Target, a MaoC family dehydratase: MKTPRFDAVHVGDLLPGLVAGPITRHTLGVYAGASGDYNPLHIDADVARQAGMTDVIAHGMLSAAYLARVINRWVDQAALRHLGVRFVAITHLGDTVCCQAKVTGKFVQDEENRVELELTARNQAGQIKLTGSAVVALP

Starting minibinder, 87 residues: SIFSFEGKTFELTESSLPRDENGKVISPADLNGNKNSKESLKKYFKEFFKKQGVSDKDAESIFEAMLKVFGPEDALIMIILAYSADI

This is the structural model for those sequences.
Amino acid sequence: MKTPRFDAVHVGDLLPGLVAGPITRHTLGVYAGASGDYNPLHIDADVARQAGMTDVIAHGMLSAAYLARVINRWVDQAALRHLGVRFVAITHLGDTVCCQAKVTGKFVQDEENRVELELTARNQAGQIKLTGSAVVALP
Amino acid sequence: SIFSFEGKTFELTESSLPRDENGKVISPADLNGNKNSKESLKKYFKEFFKKQGVSDKDAESIFEAMLKVFGPEDALIMIILAYSADI
């Protein structure tokens, strides 16, 4: 991915998006180990059903990681200044995670050219699961 | 609860990003081509799990499984987010 210069970026620009998943039980098992989030709602279908769900549910932070990859494909990790994510709805087993980012602002702070991004993650049916924002530095 | 994630927010700032022994922010490319950065990230991973009572050997096995299943780009991001959420 080629990082653009600040002057080449315009409010309203869409970053290259990505589609992750579908989320499987294996995905969630490995992520639980990797993240240390062993909440049984992500692991034990009996517990999830007792809590009123049809099956285990995905970790919200797993989808946040997919959403963050959109940024990391655009700019180096060192250029990230802020990332904020709001968890809107549960991502379910079998879902795909469709990630998009849009430029919503350009500004200078601390003598550094910065771009603000609006982030969304949707399932295969277009339902919003996560919203967020990020600030990145551009050359 | 089923709604424990709804409305919850998460924030990450530059200061929370993992760095190698030279202070450089670790990038996904470093996981495939730079032994020092991969080892530095593995060290962060092991230290994170040591606080939770996981042996170094088990933490290394989880780290390698994560790279295999998710690839280096997603694995790095997942480690960053996991460390930031451990507050």
């Amino acid at each position: 991915m080629k990082t653009p210069r600040f002057d080449a970026v315009h409010v309203g620009d869409l970053l290259p998006g990505l589609v992750a998943g579908p989320i499987t039980r294996h995905t969630l098992g490995v992520y639980a180990g990797a993240s240390g989030d062993y909440n049984p709602l992500h692991i034990d279908a009996d517990v999830a059903r007792q809590a009123g769900m049809t099956d285990v549910i995905a970790h919200g932070m797993l989808s946040a990681a997919y959403l963050a990859r959109v940024i990391n494909r655009w700019v180096d990790q060192a250029a990230l200044r802020h990332l904020g994510v709001r968890f809107v709805a549960i991502t379910h087993l079998g879902d795909t995670v469709c990630c998009q980012a849009k430029v919503t602002g350009k500004f200078v702070q601390d003598e550094e050219n910065r771009v603000e991004l609006e982030l969304t993650a949707r399932n295969q049916a277009g339902q919003i699961k996560l919203t967020g924002s990020a600030v990145v530095a551009l050359p | 609860s089923i709604f424990s994630f709804e409305g919850k927010t998460f924030e990450l700032t530059e200061s929370s990003l993992p760095r190698d022994e030279n202070g450089k922010v670790i990038s996904p490319a470093d996981l495939n081509g730079n032994k020092n950065s991969k080892e530095s990230l593995k060290k962060y991973f092991k230290e994170f799990f040591k606080k939770q009572g996981v042996s170094d050997k088990d933490a290394e096995s989880i780290f390698e499984a994560m790279l295999k299943v998710f690839g280096p780009e997603d694995a790095l991001i997942m480690i960053i987010l996991a460390y930031s959420a451990d507050i």

The site combined an exposed strand edge with a neighbouring helical surface. The binder's first strand paired with the target backbone at Leu83, Val85 and Phe87. Its third helix lay against the target helix running from Met61 to Asn72, where small alanines sat close to the charged Arg69, and its first two helices covered the target stretch from Thr27 to Gly36.

All structures and binding changes described here were computed, not measured in the lab. Each step made several replacements in the binder and was compared with the best design so far, called the reference.

## Step 1: Positions 11, 49, 70 and 74

In the prediction, Glu11→Gln, Phe49→Val, Phe70→Thr and Asp74→Tyr appeared to compromise binding severely. Binder Phe70 had covered target Thr27, Val30 and Tyr31, binder Phe49 had rested on target Ala34 and Gly36, and binder Asp74 had formed a salt bridge with target Arg69. The variant could not be placed reliably, perhaps because it gave up both phenyl rings and that charge pair at once. The starting design remained the reference.

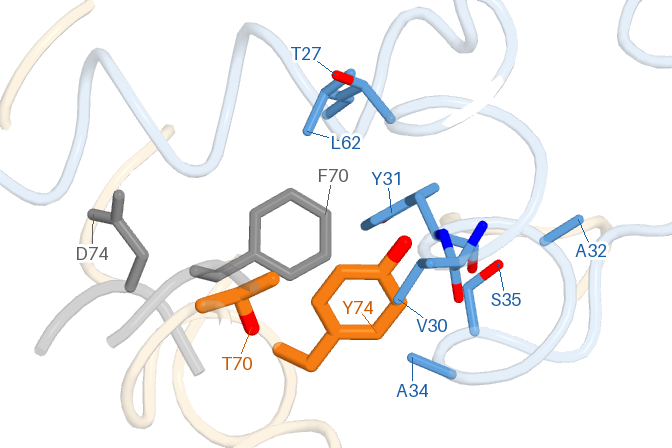
Asp74→Tyr and Phe70→Thr are laid onto the earlier pose near target Thr27, Val30 and Tyr31, with old side chains gray, new ones orange and target residues blue. Here and below, any dashes link polar atoms that lie close in one sampled model; the text goes by what most predictions agree on, which may be fewer bonds.

## Step 2: Positions 14, 26, 65 and 74

The variant with Glu14→Lys, Ile26→Val, Ala65→Ile and Asp74→Pro was predicted to have much lower affinity and was discarded. Binder Glu14 and Asp74 had paired with target Arg81 and Arg69, respectively. No dependable bound structure emerged, but lysine would put like charges together, and proline would remove an acid while possibly disturbing the binder's third helix.

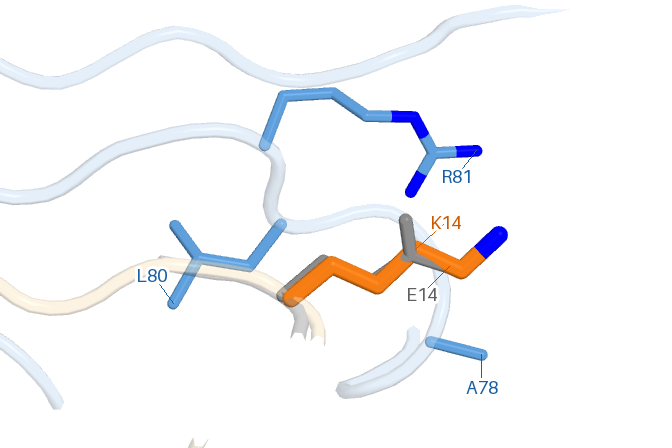
Glu14→Lys is shown beside target Ala78, Leu80 and Arg81.

## Step 3: Positions 10, 12, 77 and 78

According to the model, Phe10→His, Leu12→Gln, Ile77→Tyr and Met78→Trp likely diminished binding, so the reference stood. The original strand residues had made nonpolar contacts with target Met61, Phe87 and Leu83, while both helix residues had met target Ala65. The new binding arrangement was uncertain. A more polar strand may have matched the surface poorly, and the larger rings may have crowded the helix.

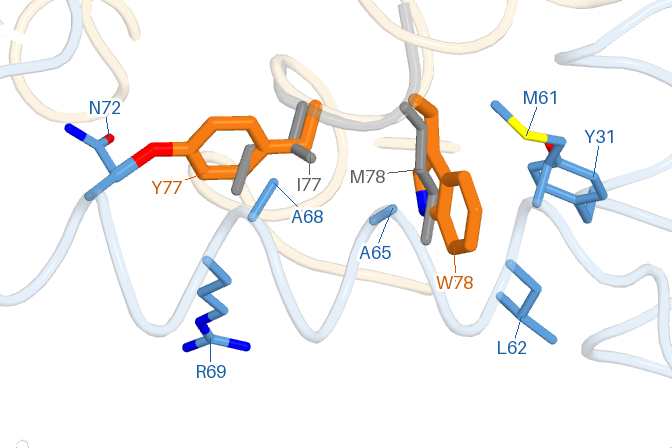
Ile77→Tyr and Met78→Trp are shown with target Tyr31, Ala65, Ala68, Arg69 and Asn72.

## Step 4: Positions 9, 49 and 81

Thr9→Ser, Phe49→Asp and Leu81→Trp appeared to weaken modelled binding and were not kept. Binder Leu81 had fitted against target Met61, Ala64 and Ala65, and binder Thr9 against target Arg86. Without a trustworthy complex, the cause could only be inferred: tryptophan may have been too large, or aspartate poorly suited to the uncharged patch at target Ala34 and Gly36.

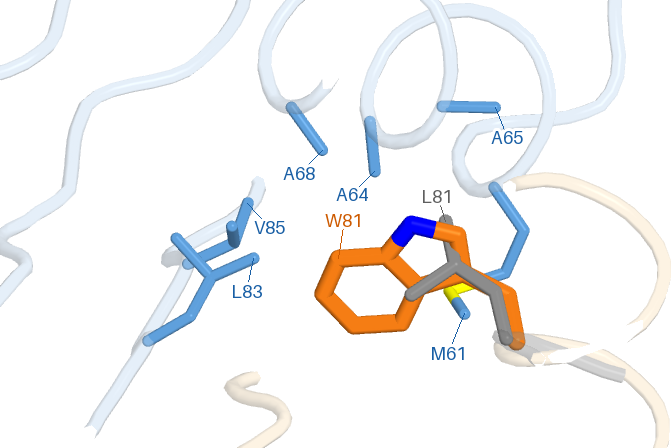
Leu81→Trp is shown among target Met61, Ala64, Ala65 and Ala68.

## Step 5: Positions 3 and 12

The pair Phe3→His and Leu12→Met was predicted to enhance affinity, and this variant became the reference. Binder Met12 preserved the backbone hydrogen bond and packing with target Leu83 and also reached target Leu80, plausibly because methionine is longer and more flexible. Binder position 3, previously without a steady partner, grazed target Ile90. The gain came although binder Glu14 lost its salt bridge to target Arg81, and neither replacement could be credited alone.

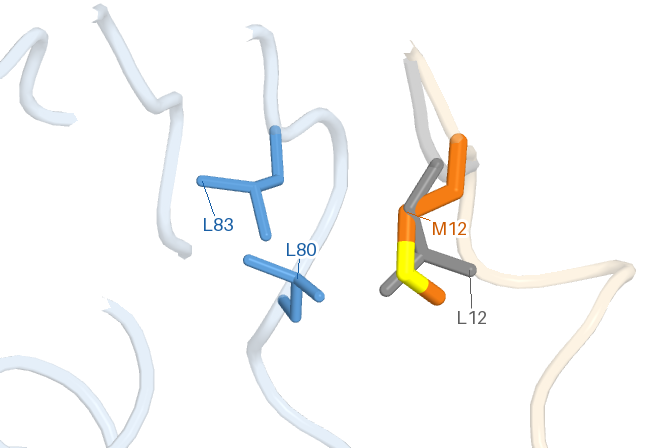
Leu12→Met is shown with target Leu80 and Leu83.

## Step 6: Positions 10 and 74

The model indicated that Phe10→Leu and Asp74→Glu likely reduced binding sharply, and both were dropped. Binder Phe10 had lain against target Met61 and Phe87, while binder Asp74 paired with target Arg69. Both replacements conserved chemical character, yet no convincing complex formed. This suggested that ring shape, the reach of the acid, or both mattered.

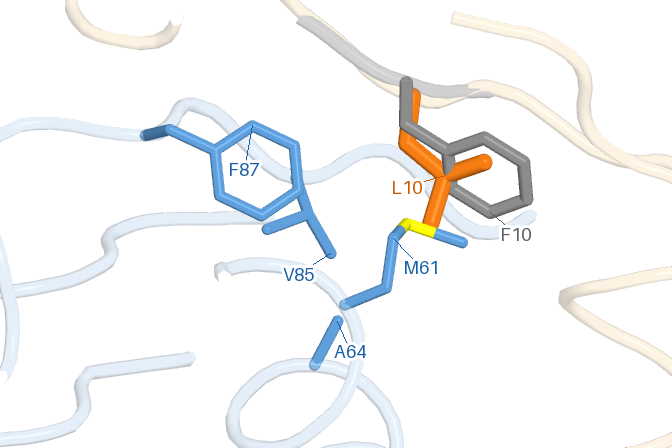
Phe10→Leu is shown among target Met61, Ala64, Val85 and Phe87.

## Step 7: Positions 10, 11, 79 and 80

Phe10→Tyr, Glu11→Asn, Ile79→Ala and Ile80→Ala appeared to impair computed binding, leaving the reference unchanged. Binder Glu11 had hydrogen-bonded to target His82, whereas the two isoleucines had made little or no target contact. The variant's placement was unresolved. Tyrosine's hydroxyl may have been unwelcome near target Met61 and Phe87, and the alanines could have loosened the binder's own fold.

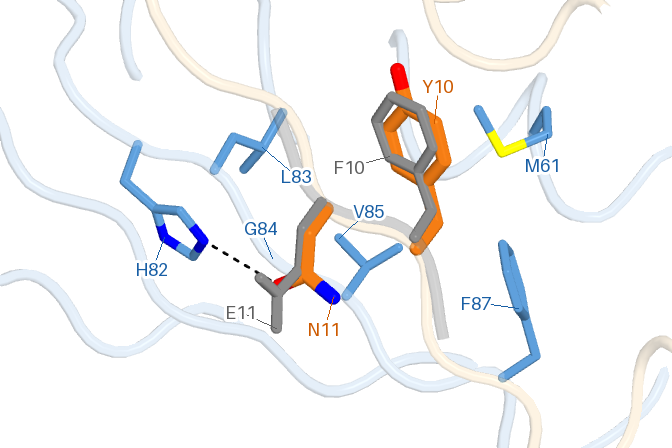
Phe10→Tyr and Glu11→Asn are shown with target Met61, His82, Val85 and Phe87.

## Step 8: Positions 11 and 78

The combination of Glu11→Pro and Met78→Lys was predicted to lower affinity greatly and was set aside. No reliable bound arrangement was found, though chemistry offered two explanations. Proline lacks a backbone amide hydrogen and could have distorted the binder strand beside target His82. Lysine would have brought a charge to the spot where methionine had rested on target Tyr31.

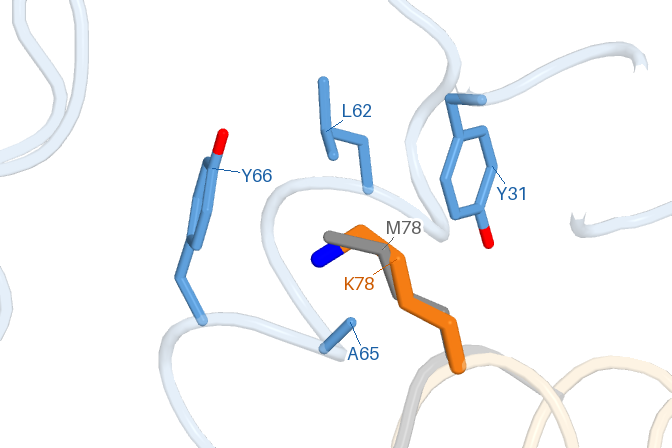
Met78→Lys is shown near target Tyr31, Leu62, Ala65 and Tyr66.

## Step 9: Positions 6 and 45

By the model's account, Glu6→Val and Phe45→His likely had little effect on binding. Binder Glu6 had only skimmed target Phe87 and Val88, whereas valine settled against target Ala89. Binder His45 picked up a faint contact with target Ala34, and binder Ile2 met target Leu41. These added contacts brought no clear net benefit, so the reference was retained.

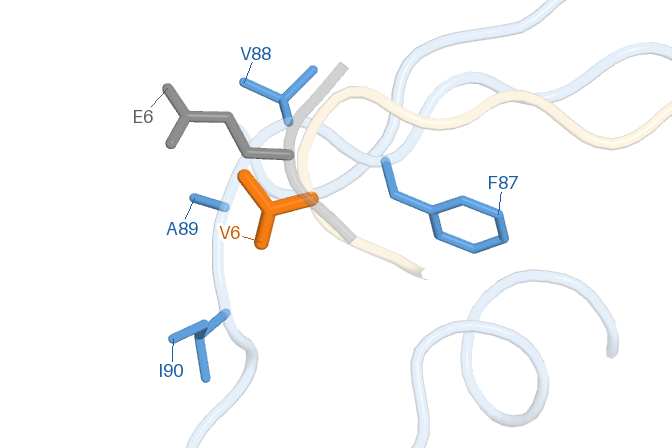
Glu6→Val is shown alongside target Phe87, Val88, Ala89 and Ile90.

## Step 10: Positions 25, 74 and 85

In the prediction, Val25→Ile, Asp74→Ser and Ala85→Val appeared to compromise binding, and none was carried forward. Binder Ile25 kept the contacts with target Gln77 and Ala78, and binder Val85 engaged target Met61 more fully. Serine, however, offered target Arg69 a hydrogen bond in place of a salt bridge. That lost charge pairing was a plausible cost, although binder Met12 also left target Leu80.

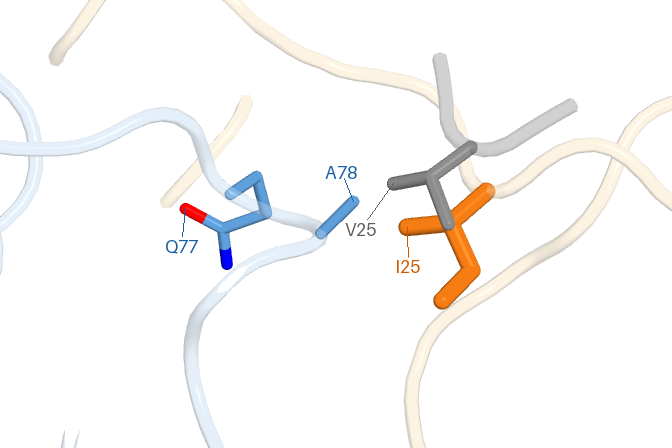
Val25→Ile is shown with target Gln77 and Ala78.

## Step 11: Positions 13, 69 and 80

The variant carrying Thr13→Gln, Val69→Trp and Ile80→Leu had lower predicted affinity and was rejected. Binder Trp69 met target His26 and Val30 as valine had, binder Gln13 stayed peripheral, and binder Leu80 made firmer contact with target Gln77. Binder Glu14 gained a backbone hydrogen bond to target Arg81, while binder Met12 lost touch with target Leu80. These mixed changes did not explain the decline.

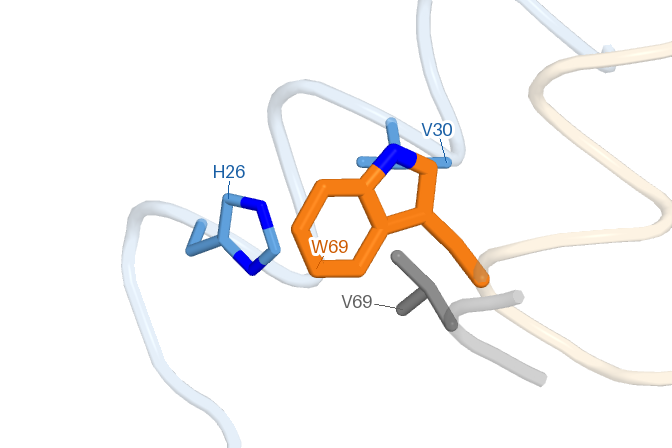
Val69→Trp is shown beside target His26 and Val30.

## Step 12: Positions 10 and 25

According to the model, Phe10→Leu and Val25→Thr likely diminished binding greatly, so the reference held. The variant had no well-defined position on the target. Threonine added a hydroxyl where valine had met target Gln77 and Ala78, and leucine removed the ring lying against target Met61 and Phe87. A second large loss involving Phe10→Leu cast suspicion on it without isolating it.

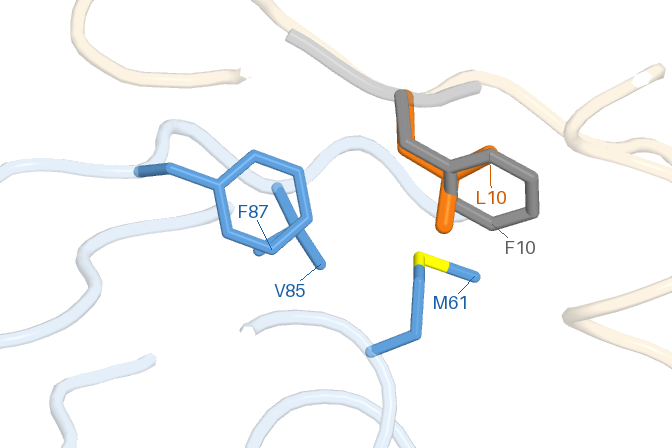
Phe10→Leu is shown with target Met61, Val85 and Phe87.

## Step 13: Positions 62, 78 and 81

Ile62→Lys, Met78→Ile and Leu81→Met appeared to boost modelled binding, and all three entered the reference. Binder Ile62 had touched target Gly33, whereas the longer, polar lysine hydrogen-bonded to target Tyr38. Binder Ile78 maintained the contact with target Tyr31. Binder Met81 kept target Met61, Ala64 and Ala65 as partners and added Ala68, suggesting that a flexible chain suited this alanine-rich surface.

Elsewhere, binder Glu14 regained its salt bridge with target Arg81, and binder Ser27 hydrogen-bonded to target Asp76, so the benefit may have had several sources.

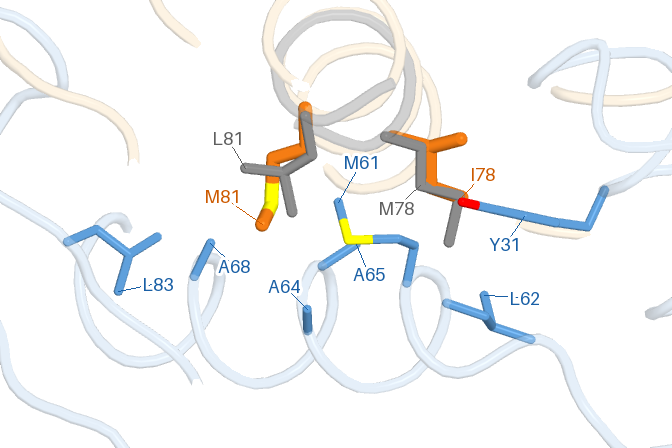
Leu81→Met and Met78→Ile are shown among target Tyr31, Met61, Ala64, Ala65 and Ala68.

## Step 14: Positions 8 and 77

The pair Lys8→Asp and Ile77→Arg was predicted to lower affinity and was not adopted. Binder position 8 kept its backbone hydrogen bond with target Phe87. Binder Arg77 formed hydrogen bonds to target Asn72 and Gln77 but gave up isoleucine's packing against target Ala68 and Arg69. The new bonds may not have repaid the lost packing or the cost of placing a positive charge near target Arg69.

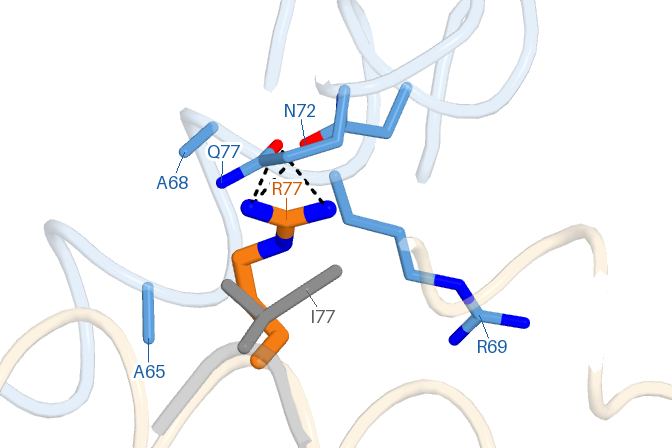
Ile77→Arg is shown with target Ala65, Ala68, Arg69, Asn72 and Gln77.

## Step 15: Positions 4, 6, 8 and 49

The model indicated that Ser4→Lys, Glu6→Val, Lys8→Asp and Phe49→Met likely enhanced binding, making this the new reference. Unlike serine, binder Lys4 lay against target Met61 and Phe87, presumably using its long hydrocarbon stem. Binder Val6 met target Val88 and Ala89, and binder Ile2 gained contacts with target Ser35, Asp37 and Met61.

This closer engagement of the binder's N-terminus may have outweighed a lighter contact between binder Met49 and target Gly33 and Ala34, and the loss of the salt bridge to target Arg81. Binder Asp8 again kept its backbone bond, and its presence here pointed to Ile77→Arg as the likelier problem in step 14.

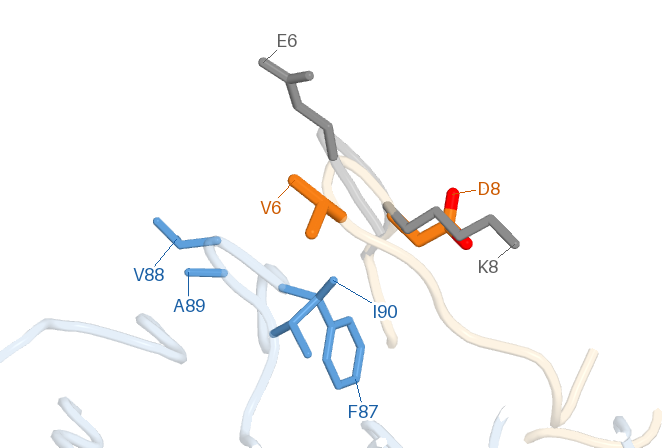
Glu6→Val and Lys8→Asp are shown beside target Phe87, Val88, Ala89 and Ile90.

## Step 16: Positions 11 and 66

Glu11→Ser and Met66→Ala appeared to strengthen computed binding, and both joined the reference. Binder position 11 still only brushed the target strand, and binder Ala66 made less contact with target Ala34 than methionine had. The new interactions lay elsewhere: binder Phe5 met target Leu41, and binder Glu73 leaned on target Arg69 and formed a salt bridge with target Arg73. Smaller side chains may have let the binder settle differently, but their own contacts did not explain the gain.

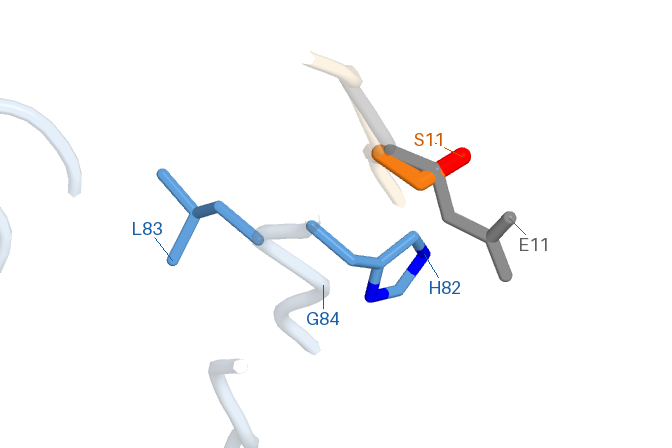
Glu11→Ser is shown with target His82, Leu83 and Gly84.

## Step 17: Positions 5 and 10

The variant with Phe5→Leu and Phe10→Leu was predicted to have lower affinity and was dropped. Binder Leu5 only grazed target Leu41, where the ring had made full contact. Binder Leu10 retained the backbone bond to target Val85 and the contacts with target Met61, Val85 and Phe87. Keeping the same neighbours need not mean fitting them equally well, and leucine may have filled the space less completely.

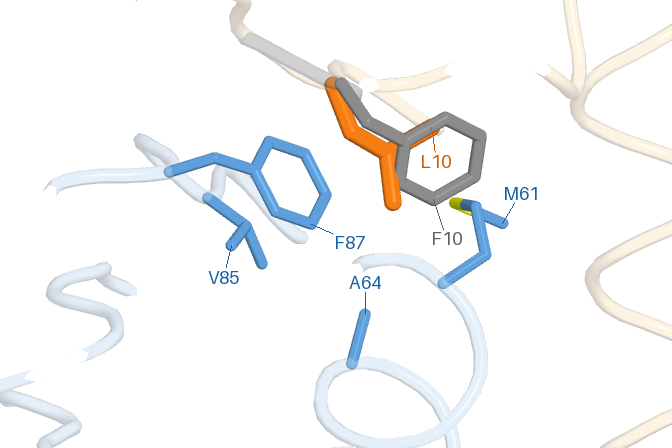
Phe10→Leu is shown near target Met61, Ala64, Val85 and Phe87.

## Step 18: Positions 5 and 80

By the model's account, Phe5→Leu and Ile80→Val likely left binding about the same, and the reference was kept. Binder Leu5 lost the contact with target Leu41, while binder position 80 remained marginal at target Gln77. New hydrogen bonds from binder His3 to target Asn39 and His42 may have compensated. Tolerance of Phe5→Leu here suggested that Phe10→Leu was the main cost in step 17.

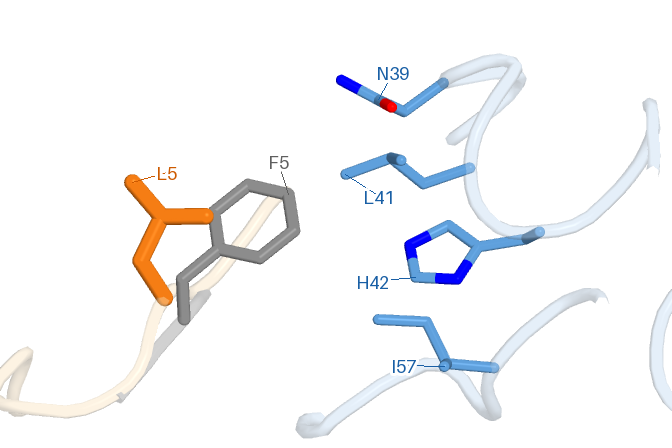
Phe5→Leu is shown with target Asn39, Leu41, His42 and Ile57.

## The final design

The best design came from step 16 and was predicted to bind far better than the start. It carried Phe3→His, Ser4→Lys, Glu6→Val, Lys8→Asp, Glu11→Ser, Leu12→Met, Phe49→Met, Ile62→Lys, Met66→Ala, Met78→Ile and Leu81→Met.

Final sequence: SIHKFVGDTFSMTESSLPRDENGKVISPADLNGNKNSKESLKKYFKEFMKKQGVSDKDAESKFEAALKVFGPEDALIIIIMAYSADI

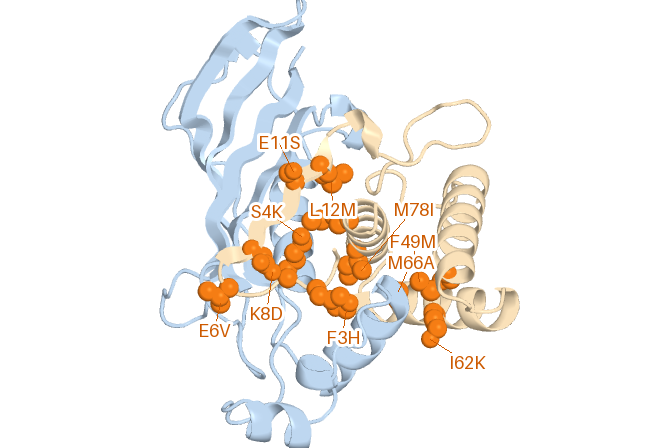
The whole final complex is shown with the target pale blue, the binder pale orange and side chains that differ from the start as orange spheres.

## What this target wanted

The predictions favored a binder strand whose backbone, at positions 7, 8, 10 and 12, paired with the target's strand edge. Its preferred side chains were phenylalanine at 10, against target Met61 and Phe87, and a nonpolar chain such as methionine at 12. On the binder's third helix, they favored aspartate at 74 facing target Arg69 and medium-sized nonpolar residues at 77, 78 and 81. The best design also retained binder Phe70 over target Val30 and Tyr31, drew its N-terminal loop onto the target, and linked binder Lys62 and Glu73 to target Tyr38 and Arg73, respectively.

The predictions argued against replacing binder Phe10 or Asp74, even conservatively. They also disfavored large rings at binder positions 77, 78 and 81, positive charges at 77 and 78, and proline in the pairing strand or third helix. Because every step combined replacements, these preferences remained inferences, best supported where a pattern recurred, as at binder positions 10 and 74.